Designing a minibinder against RimM

The target is the ribosome maturation factor RimM from Saccharophagus degradans, possibly just one domain of it. The binder has 63 residues.

Target sequence: MFTPVEAKKSNLITVGRITGVFGIKGWVKLKSFTDPQDNVLEYSPLLLKTKHGVKECEIAEYQFRPQGLVVRLKGVDDRNAAEALAPVDVAIDKSLLPELDDDDFYWHQLEGLRVVTIYEGNTQDLGVVSKVMATGANDVLEVKPDAQSIDDRDRLVPYVLDLYVKKVDLSAECITVDWDPEF

Starting binder: RRPYTAADVEEFKRKFRAVVRKMQYRLDNGVDSEEADAEQQRLVDDLQALKSQYKNMYANRVR

In silico complex, binder last:
Amino acid sequence: MFTPVEAKKSNLITVGRITGVFGIKGWVKLKSFTDPQDNVLEYSPLLLKTKHGVKECEIAEYQFRPQGLVVRLKGVDDRNAAEALAPVDVAIDKSLLPELDDDDFYWHQLEGLRVVTIYEGNTQDLGVVSKVMATGANDVLEVKPDAQSIDDRDRLVPYVLDLYVKKVDLSAECITVDWDPEF
Amino acid sequence: RRPYTAADVEEFKRKFRAVVRKMQYRLDNGVDSEEADAEQQRLVDDLQALKSQYKNMYANRVR
Repeated sequence: MFTPVEAKKSNLITVGRITGVFGIKGWVKLKSFTDPQDNVLEYSPLLLKTKHGVKECEIAEYQFRPQGLVVRLKGVDDRNAAEALAPVDVAIDKSLLPELDDDDFYWHQLEGLRVVTIYEGNTQDLGVVSKVMATGANDVLEVKPDAQSIDDRDRLVPYVLDLYVKKVDLSAECITVDWDPEF
Repeated sequence: RRPYTAADVEEFKRKFRAVVRKMQYRLDNGVDSEEADAEQQRLVDDLQALKSQYKNMYANRVR
């Protein structure tokens, strides 16, 4: 069951596409346009851009499969209902996009923090921030190894919030990043 | 200005990684001279330009 929404199409950002039916219990294939691909699951409300208008929907269940993401929308419980949806673009209102400022933290607040990567689901300690390289903004962290880190290598880690830097936690004195430790 | 896609983000990642890789190589190999300092500054300037492009892209990006 889908609730109609009064939203101009020019205020919508397409974040995915329901491309087809999966199985007989109302599941559909969802091609995600977000980066990372599972971010599409975090937005609410999701909007279906149907030819009859824009309608809100909610994901009830999801699974990652080798060929891509499959989801079941609330109120879509059988194949006939699912077939009636596909194909359809999935969007969000632009107002859901966060505004991030890369300079939310001064370089001296970052110096000395531990850097831990979660690259490909593996948590690894890269060392501590020794220097922030910037031309008017924090661009790259120089991370020095210590006795706790995985190796003795000095690393440069991009300081790009949300993309590479996932969390800056001053209380825990830790920066969580998504960066290849073998880079 | 148009909305950015996952493909646009991957292109940014590719370009940004290319510059960081050059900087990482210099760090790994202890490159240390006046000419090396000038090249390092050019690489930093390249990152700033790419990051400015990304900030514009991020304002329209879906997260």

The site combines hydrophobic target residues, including L156, P158, V160, L163, W179 and F183, with a charged edge at R153 and D154. The binder's first helix initially lies along this surface. All structures and effects on binding come from computer prediction, and none has been measured. Each design mutates the reference, the best binder so far, and mutations always refer to binder residues.

The first design makes Q24→D in the first helix and is predicted to diminish binding greatly. Q24 rests against the target's R153 and hydrogen bonds to the backbone of D154 and L156, whereas the variant has no reliable placement. Aspartate is shorter and cannot donate hydrogen bonds, so it probably cannot replace the amide.

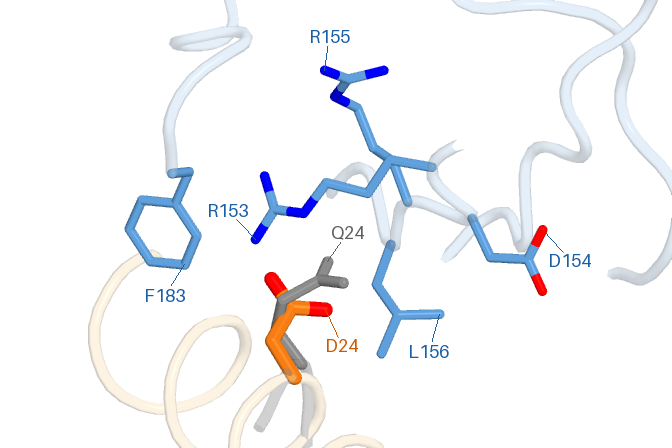
Q24→D overlaid on the reference pose near target R153, D154 and L156, with the old side chain gray, the new one orange and target residues blue. Only one of the repeated predictions is pictured each time, with dashes for its possible hydrogen bonds; the description keeps to bonds found in a majority of the models.

Pairing R21→A with Q24→E, both in that helix, is strongly disfavored by the calculation. Again no dependable complex emerges. Glutamate has the reach of glutamine but lacks its donor group, while alanine removes the side chain that leans on target F183. Either loss could contribute.

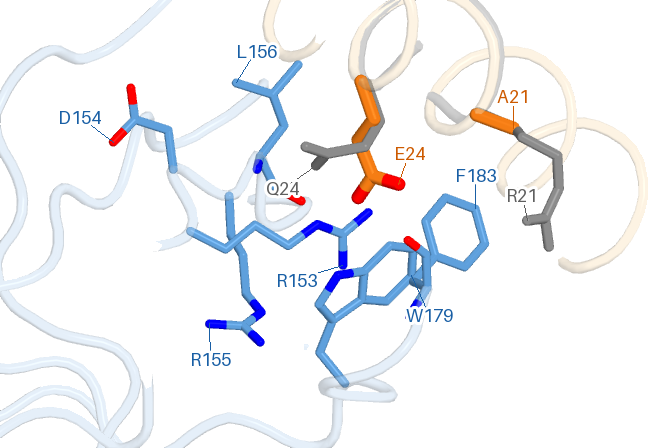
Q24→E and R21→A overlaid near target R153, D154, L156 and F183.

With Q24→E and the loop mutation K55→E, the modelled interaction gets much weaker, and the binder's position is uncertain. K55 only grazes target D101 and D102, though an acid there might repel them. The common thread so far is an acid at position 24, which suggests that backbone hydrogen bonding matters more than a charge complementary to target R153.

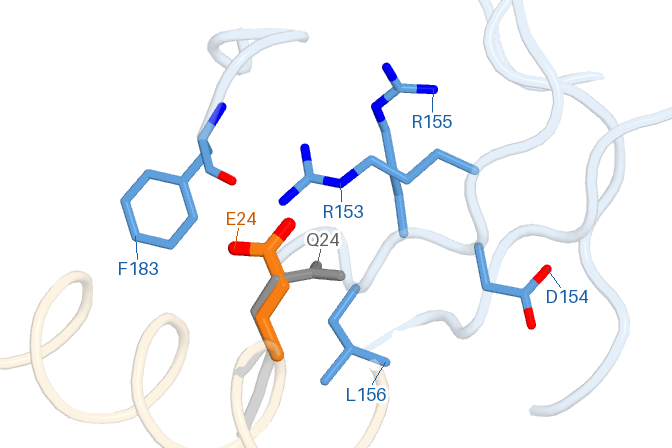
Q24→E overlaid near target R153, D154 and L156.

R61→V, in the binder's tail, leaves predicted binding about the same. The arginine has no stable contact, and the valine just brushes target D162. The binder shifts, bringing its V44 against target T135, but the reference stays.

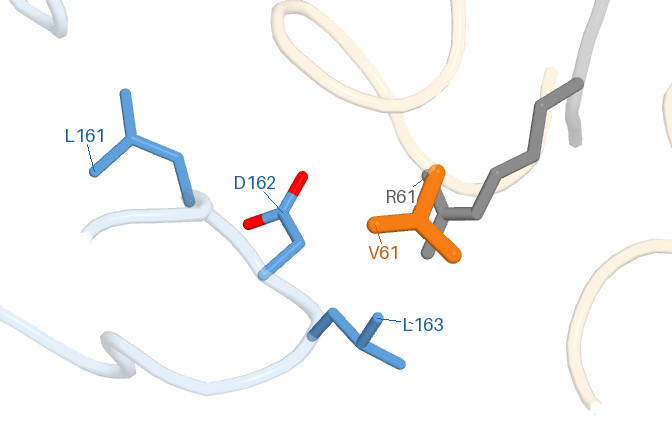
R61→V beside target L161, D162 and L163.

L50→F, in the second helix, is predicted to boost binding greatly. Neither side chain keeps contact with the target. Instead the binder repositions, so that its F12 gains target V160 and its F16 gains N138 and V140. The larger ring may change how the binder's helices pack and present those residues. This design becomes the reference.

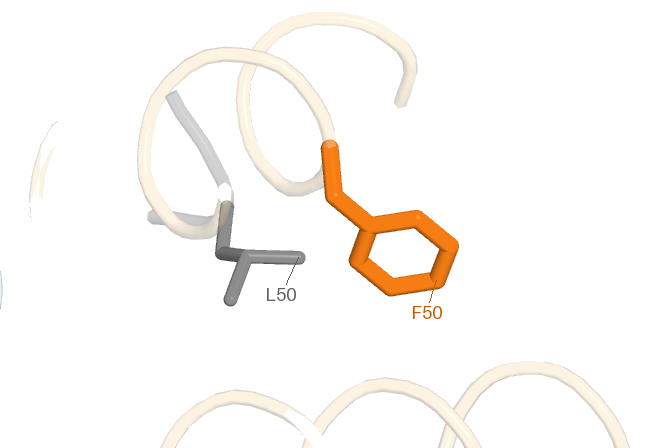
L50→F, with no target residue close enough to draw.

The calculation is largely indifferent to R17→E with L27→Q in the first helix. E17 keeps the arginine's packing on target W179 and F183 and adds a hydrogen bond to Y164. Q27 trades packing on target D154 and L156 for a hydrogen bond to E142, and binder D28 loses its salt bridge to R153. Gains and losses may cancel, and neither mutation is kept.

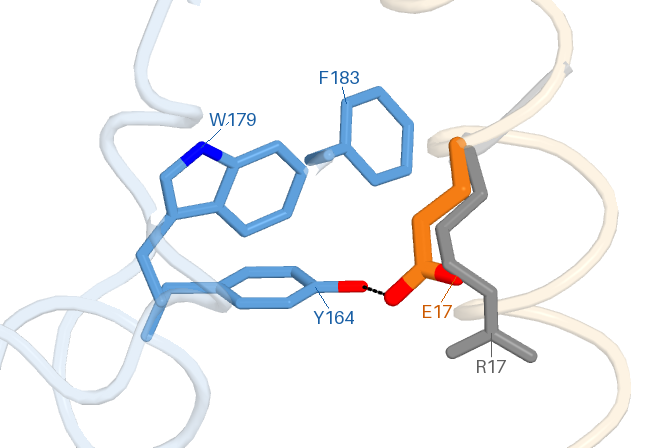
R17→E among target Y164, W179 and F183.

After Q48→N in the second helix, the modelled interaction is essentially unchanged. The shorter amide still hydrogen bonds to the backbone of target G136 and packs on A137, although binder V44 loses T135. The reference keeps its glutamine.

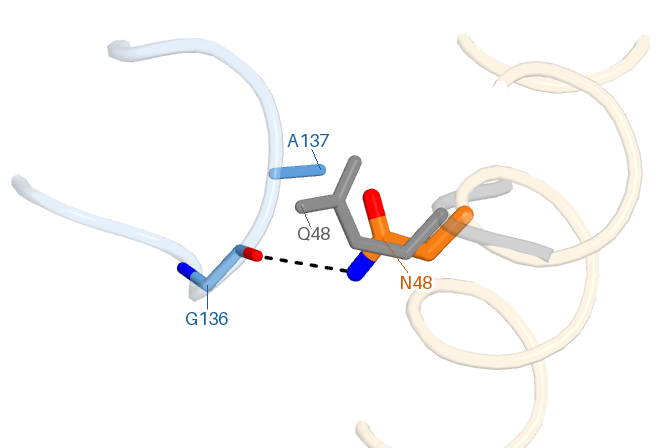
Q48→N beside target G136 and A137.

Combining F12→R in the first helix with R63→H at the C-terminus is predicted to diminish binding sharply, leaving no trustworthy pose. In the reference, F12 covers target V160 and L163, a greasy patch that seems ill suited to a charge. R63 packs on target L100 and Y106 and pairs its backbone with F105 and W107. The two effects cannot be separated here.

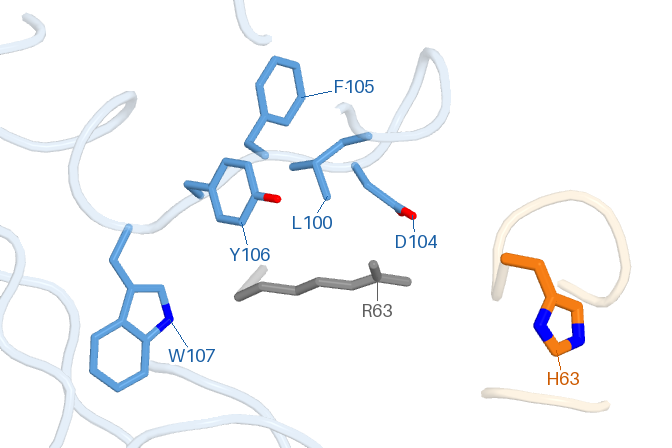
R63→H overlaid near target L100, F105, Y106 and W107.

F12→A with R17→L is also heavily disfavored by the calculation. L17 still packs on target W179 and F183 and adds Y164, but A12 no longer holds V160 or L163. The binder shifts, and its F16, V20 and M23 each lose a contact. Both designs lacking F12 fare poorly, so its ring is the likelier cause, though it is never changed alone.

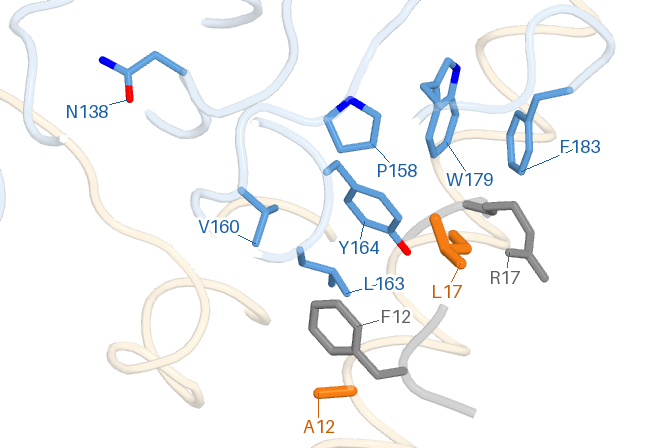
F12→A and R17→L near target V160, L163, Y164, W179 and F183.

The modelled interaction gets weaker with K13→E and Q24→K in the first helix. E13 keeps target L163 and gains a hydrogen bond to Y164. K24 still bonds to the backbone of target D154 but not L156, and binder V20, M23 and L27 lose some packing. Lysine can donate hydrogen bonds but not accept them, so it may do only part of glutamine's job, though E13 could share the blame.

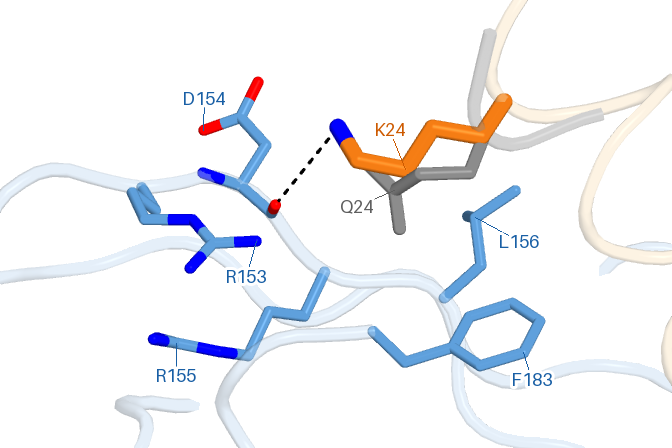
Q24→K beside target R153, D154 and L156.

V62→A in the tail has little effect on predicted binding and is not retained. Alanine keeps the valine's packing on target W107 and Y159, loses L110, and makes backbone hydrogen bonds to W107 and D139. Binder R61 and R63 give up some contacts, so the tail appears able to rearrange at little cost.

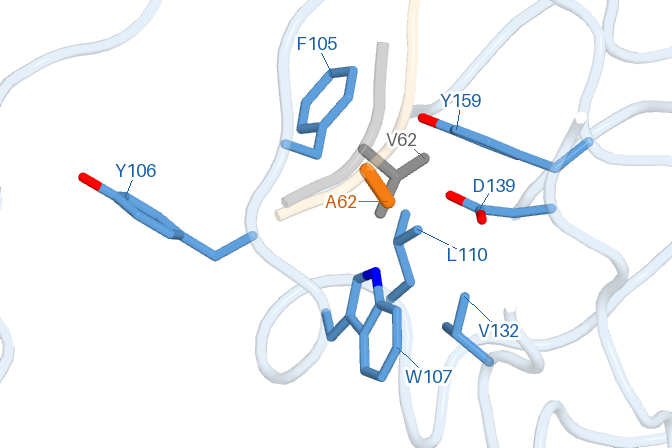
V62→A near target W107, L110, D139 and Y159.

Q48→R in the second helix, together with Y54→F in the following loop, is predicted to boost binding. R48 preserves the hydrogen bond to the backbone of target G136 and the packing on A137, and its long side chain now lies against G136 too. Position 54 has no lasting target contact before or after, so any effect there is presumably indirect. Neither mutation can be credited alone, and both enter the reference.

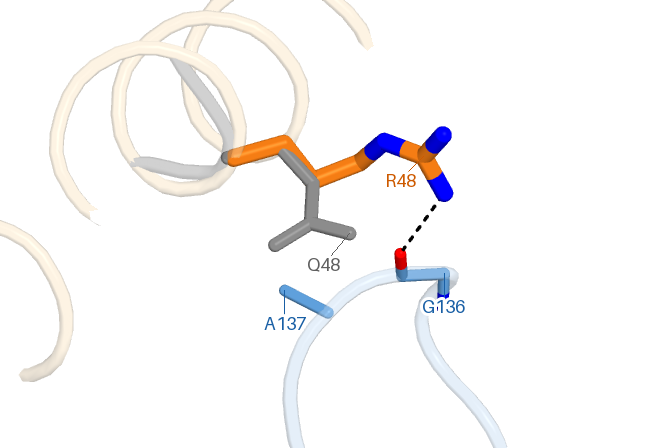
Q48→R beside target G136 and A137.

With K13→E and R61→P, the modelled interaction becomes far weaker. E13 packs on target L163 as lysine does, and proline loses only glancing contacts with D103, D104 and F105. The binder moves, however, pulling its V20 off target L156 and its M23 and V44 off T135. Proline may constrain the tail, but K13→E has now appeared in two disfavored designs.

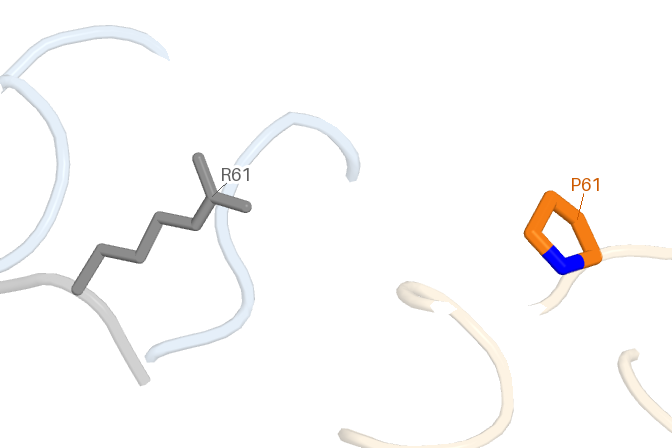
R61→P, with no target residue near enough to show.

The calculation strongly disfavors R2→N near the N-terminus with M23→R in the first helix, and yields no convincing complex. R2 makes no regular contact, whereas M23 nestles against target M133, T135 and L156. Placing a charge in that mostly nonpolar spot is the more plausible cause.

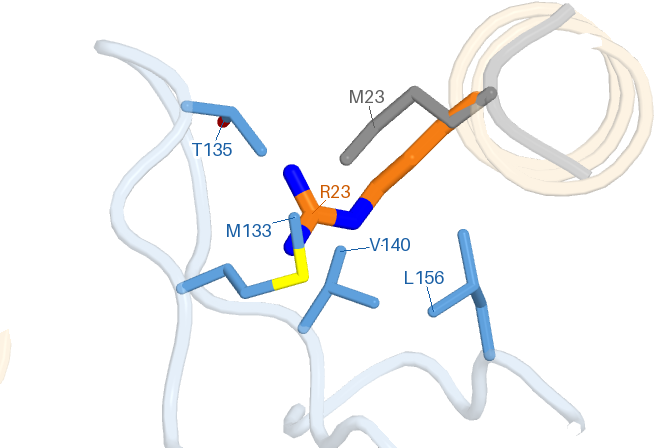
M23→R overlaid near target M133, T135, V140 and L156.

F16→E with R48→F, one in each helix, leaves the modelled interaction about level. Of the phenylalanine's target partners N138, V140, P158 and V160, E16 keeps only P158. F48 retains target A137 but loses the hydrogen bond to G136. The contacts do not explain why these losses are tolerated, and the reference stands.

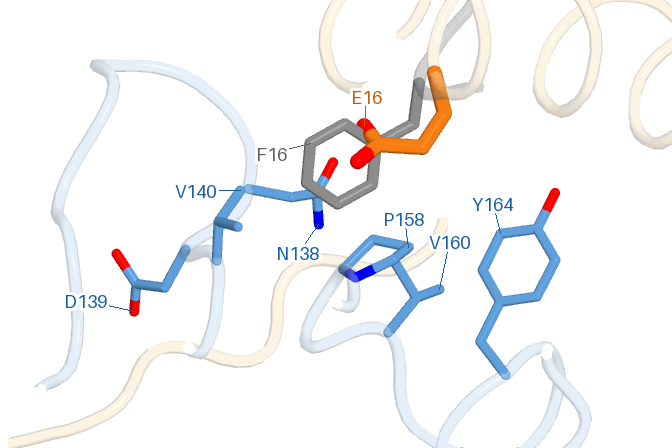
F16→E near target N138, V140, P158 and V160.

R21→K with R63→F makes no real difference to predicted binding and is not adopted. K21 leans on target F183 as arginine does. F63 keeps the backbone pairing with target W107, extends it to F105, and packs on L100, D104 and Y106. Such pairing needs no particular side chain, which may explain the tolerance.

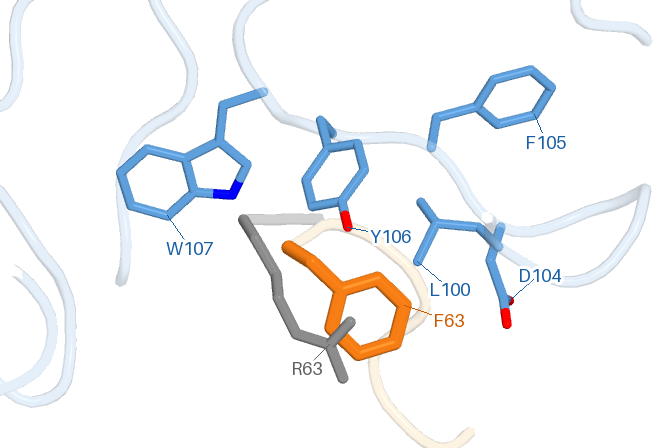
R63→F near target L100, D104, F105, Y106 and W107.

The best design carries Q48→R, L50→F and Y54→F. Its interface is confidently modelled, and it is predicted to bind far better than the starting binder.

Final binder: RRPYTAADVEEFKRKFRAVVRKMQYRLDNGVDSEEADAEQQRLVDDLRAFKSQFKNMYANRVR

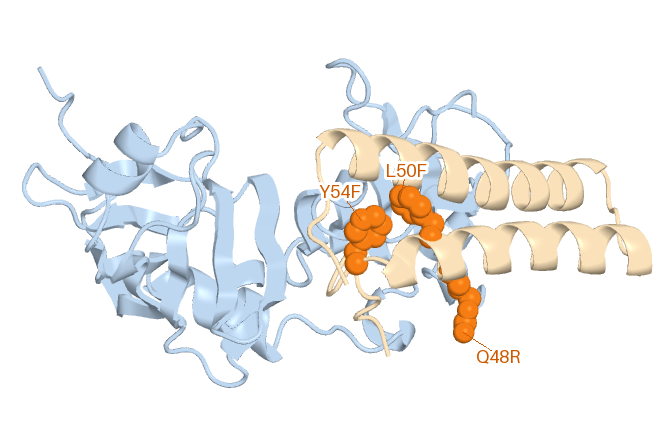
The final complex, with the target pale blue, the binder pale orange and the mutated side chains as orange spheres.

The predictions favor a first helix with a large hydrophobic residue at position 12 over target V160 and L163, a nonpolar one at 23 against M133, T135 and L156, and glutamine at 24 to bond with the backbone of D154 and L156. Binder R17, V20 and R21 cover target W179 and F183, with some latitude at 17 and 21. In the second helix, the calculation favors phenylalanine at 50, away from the target, and arginine at 48 against target G136 and A137 in combination with F54. Binder positions 16, 27, 62 and 63 tolerate at least some change. The clearest thing to avoid is an acid at 24. Lysine there, arginine at 12 or 23, alanine at 12, glutamate at 13 and proline at 61 are also suspect, although each appears only alongside another mutation.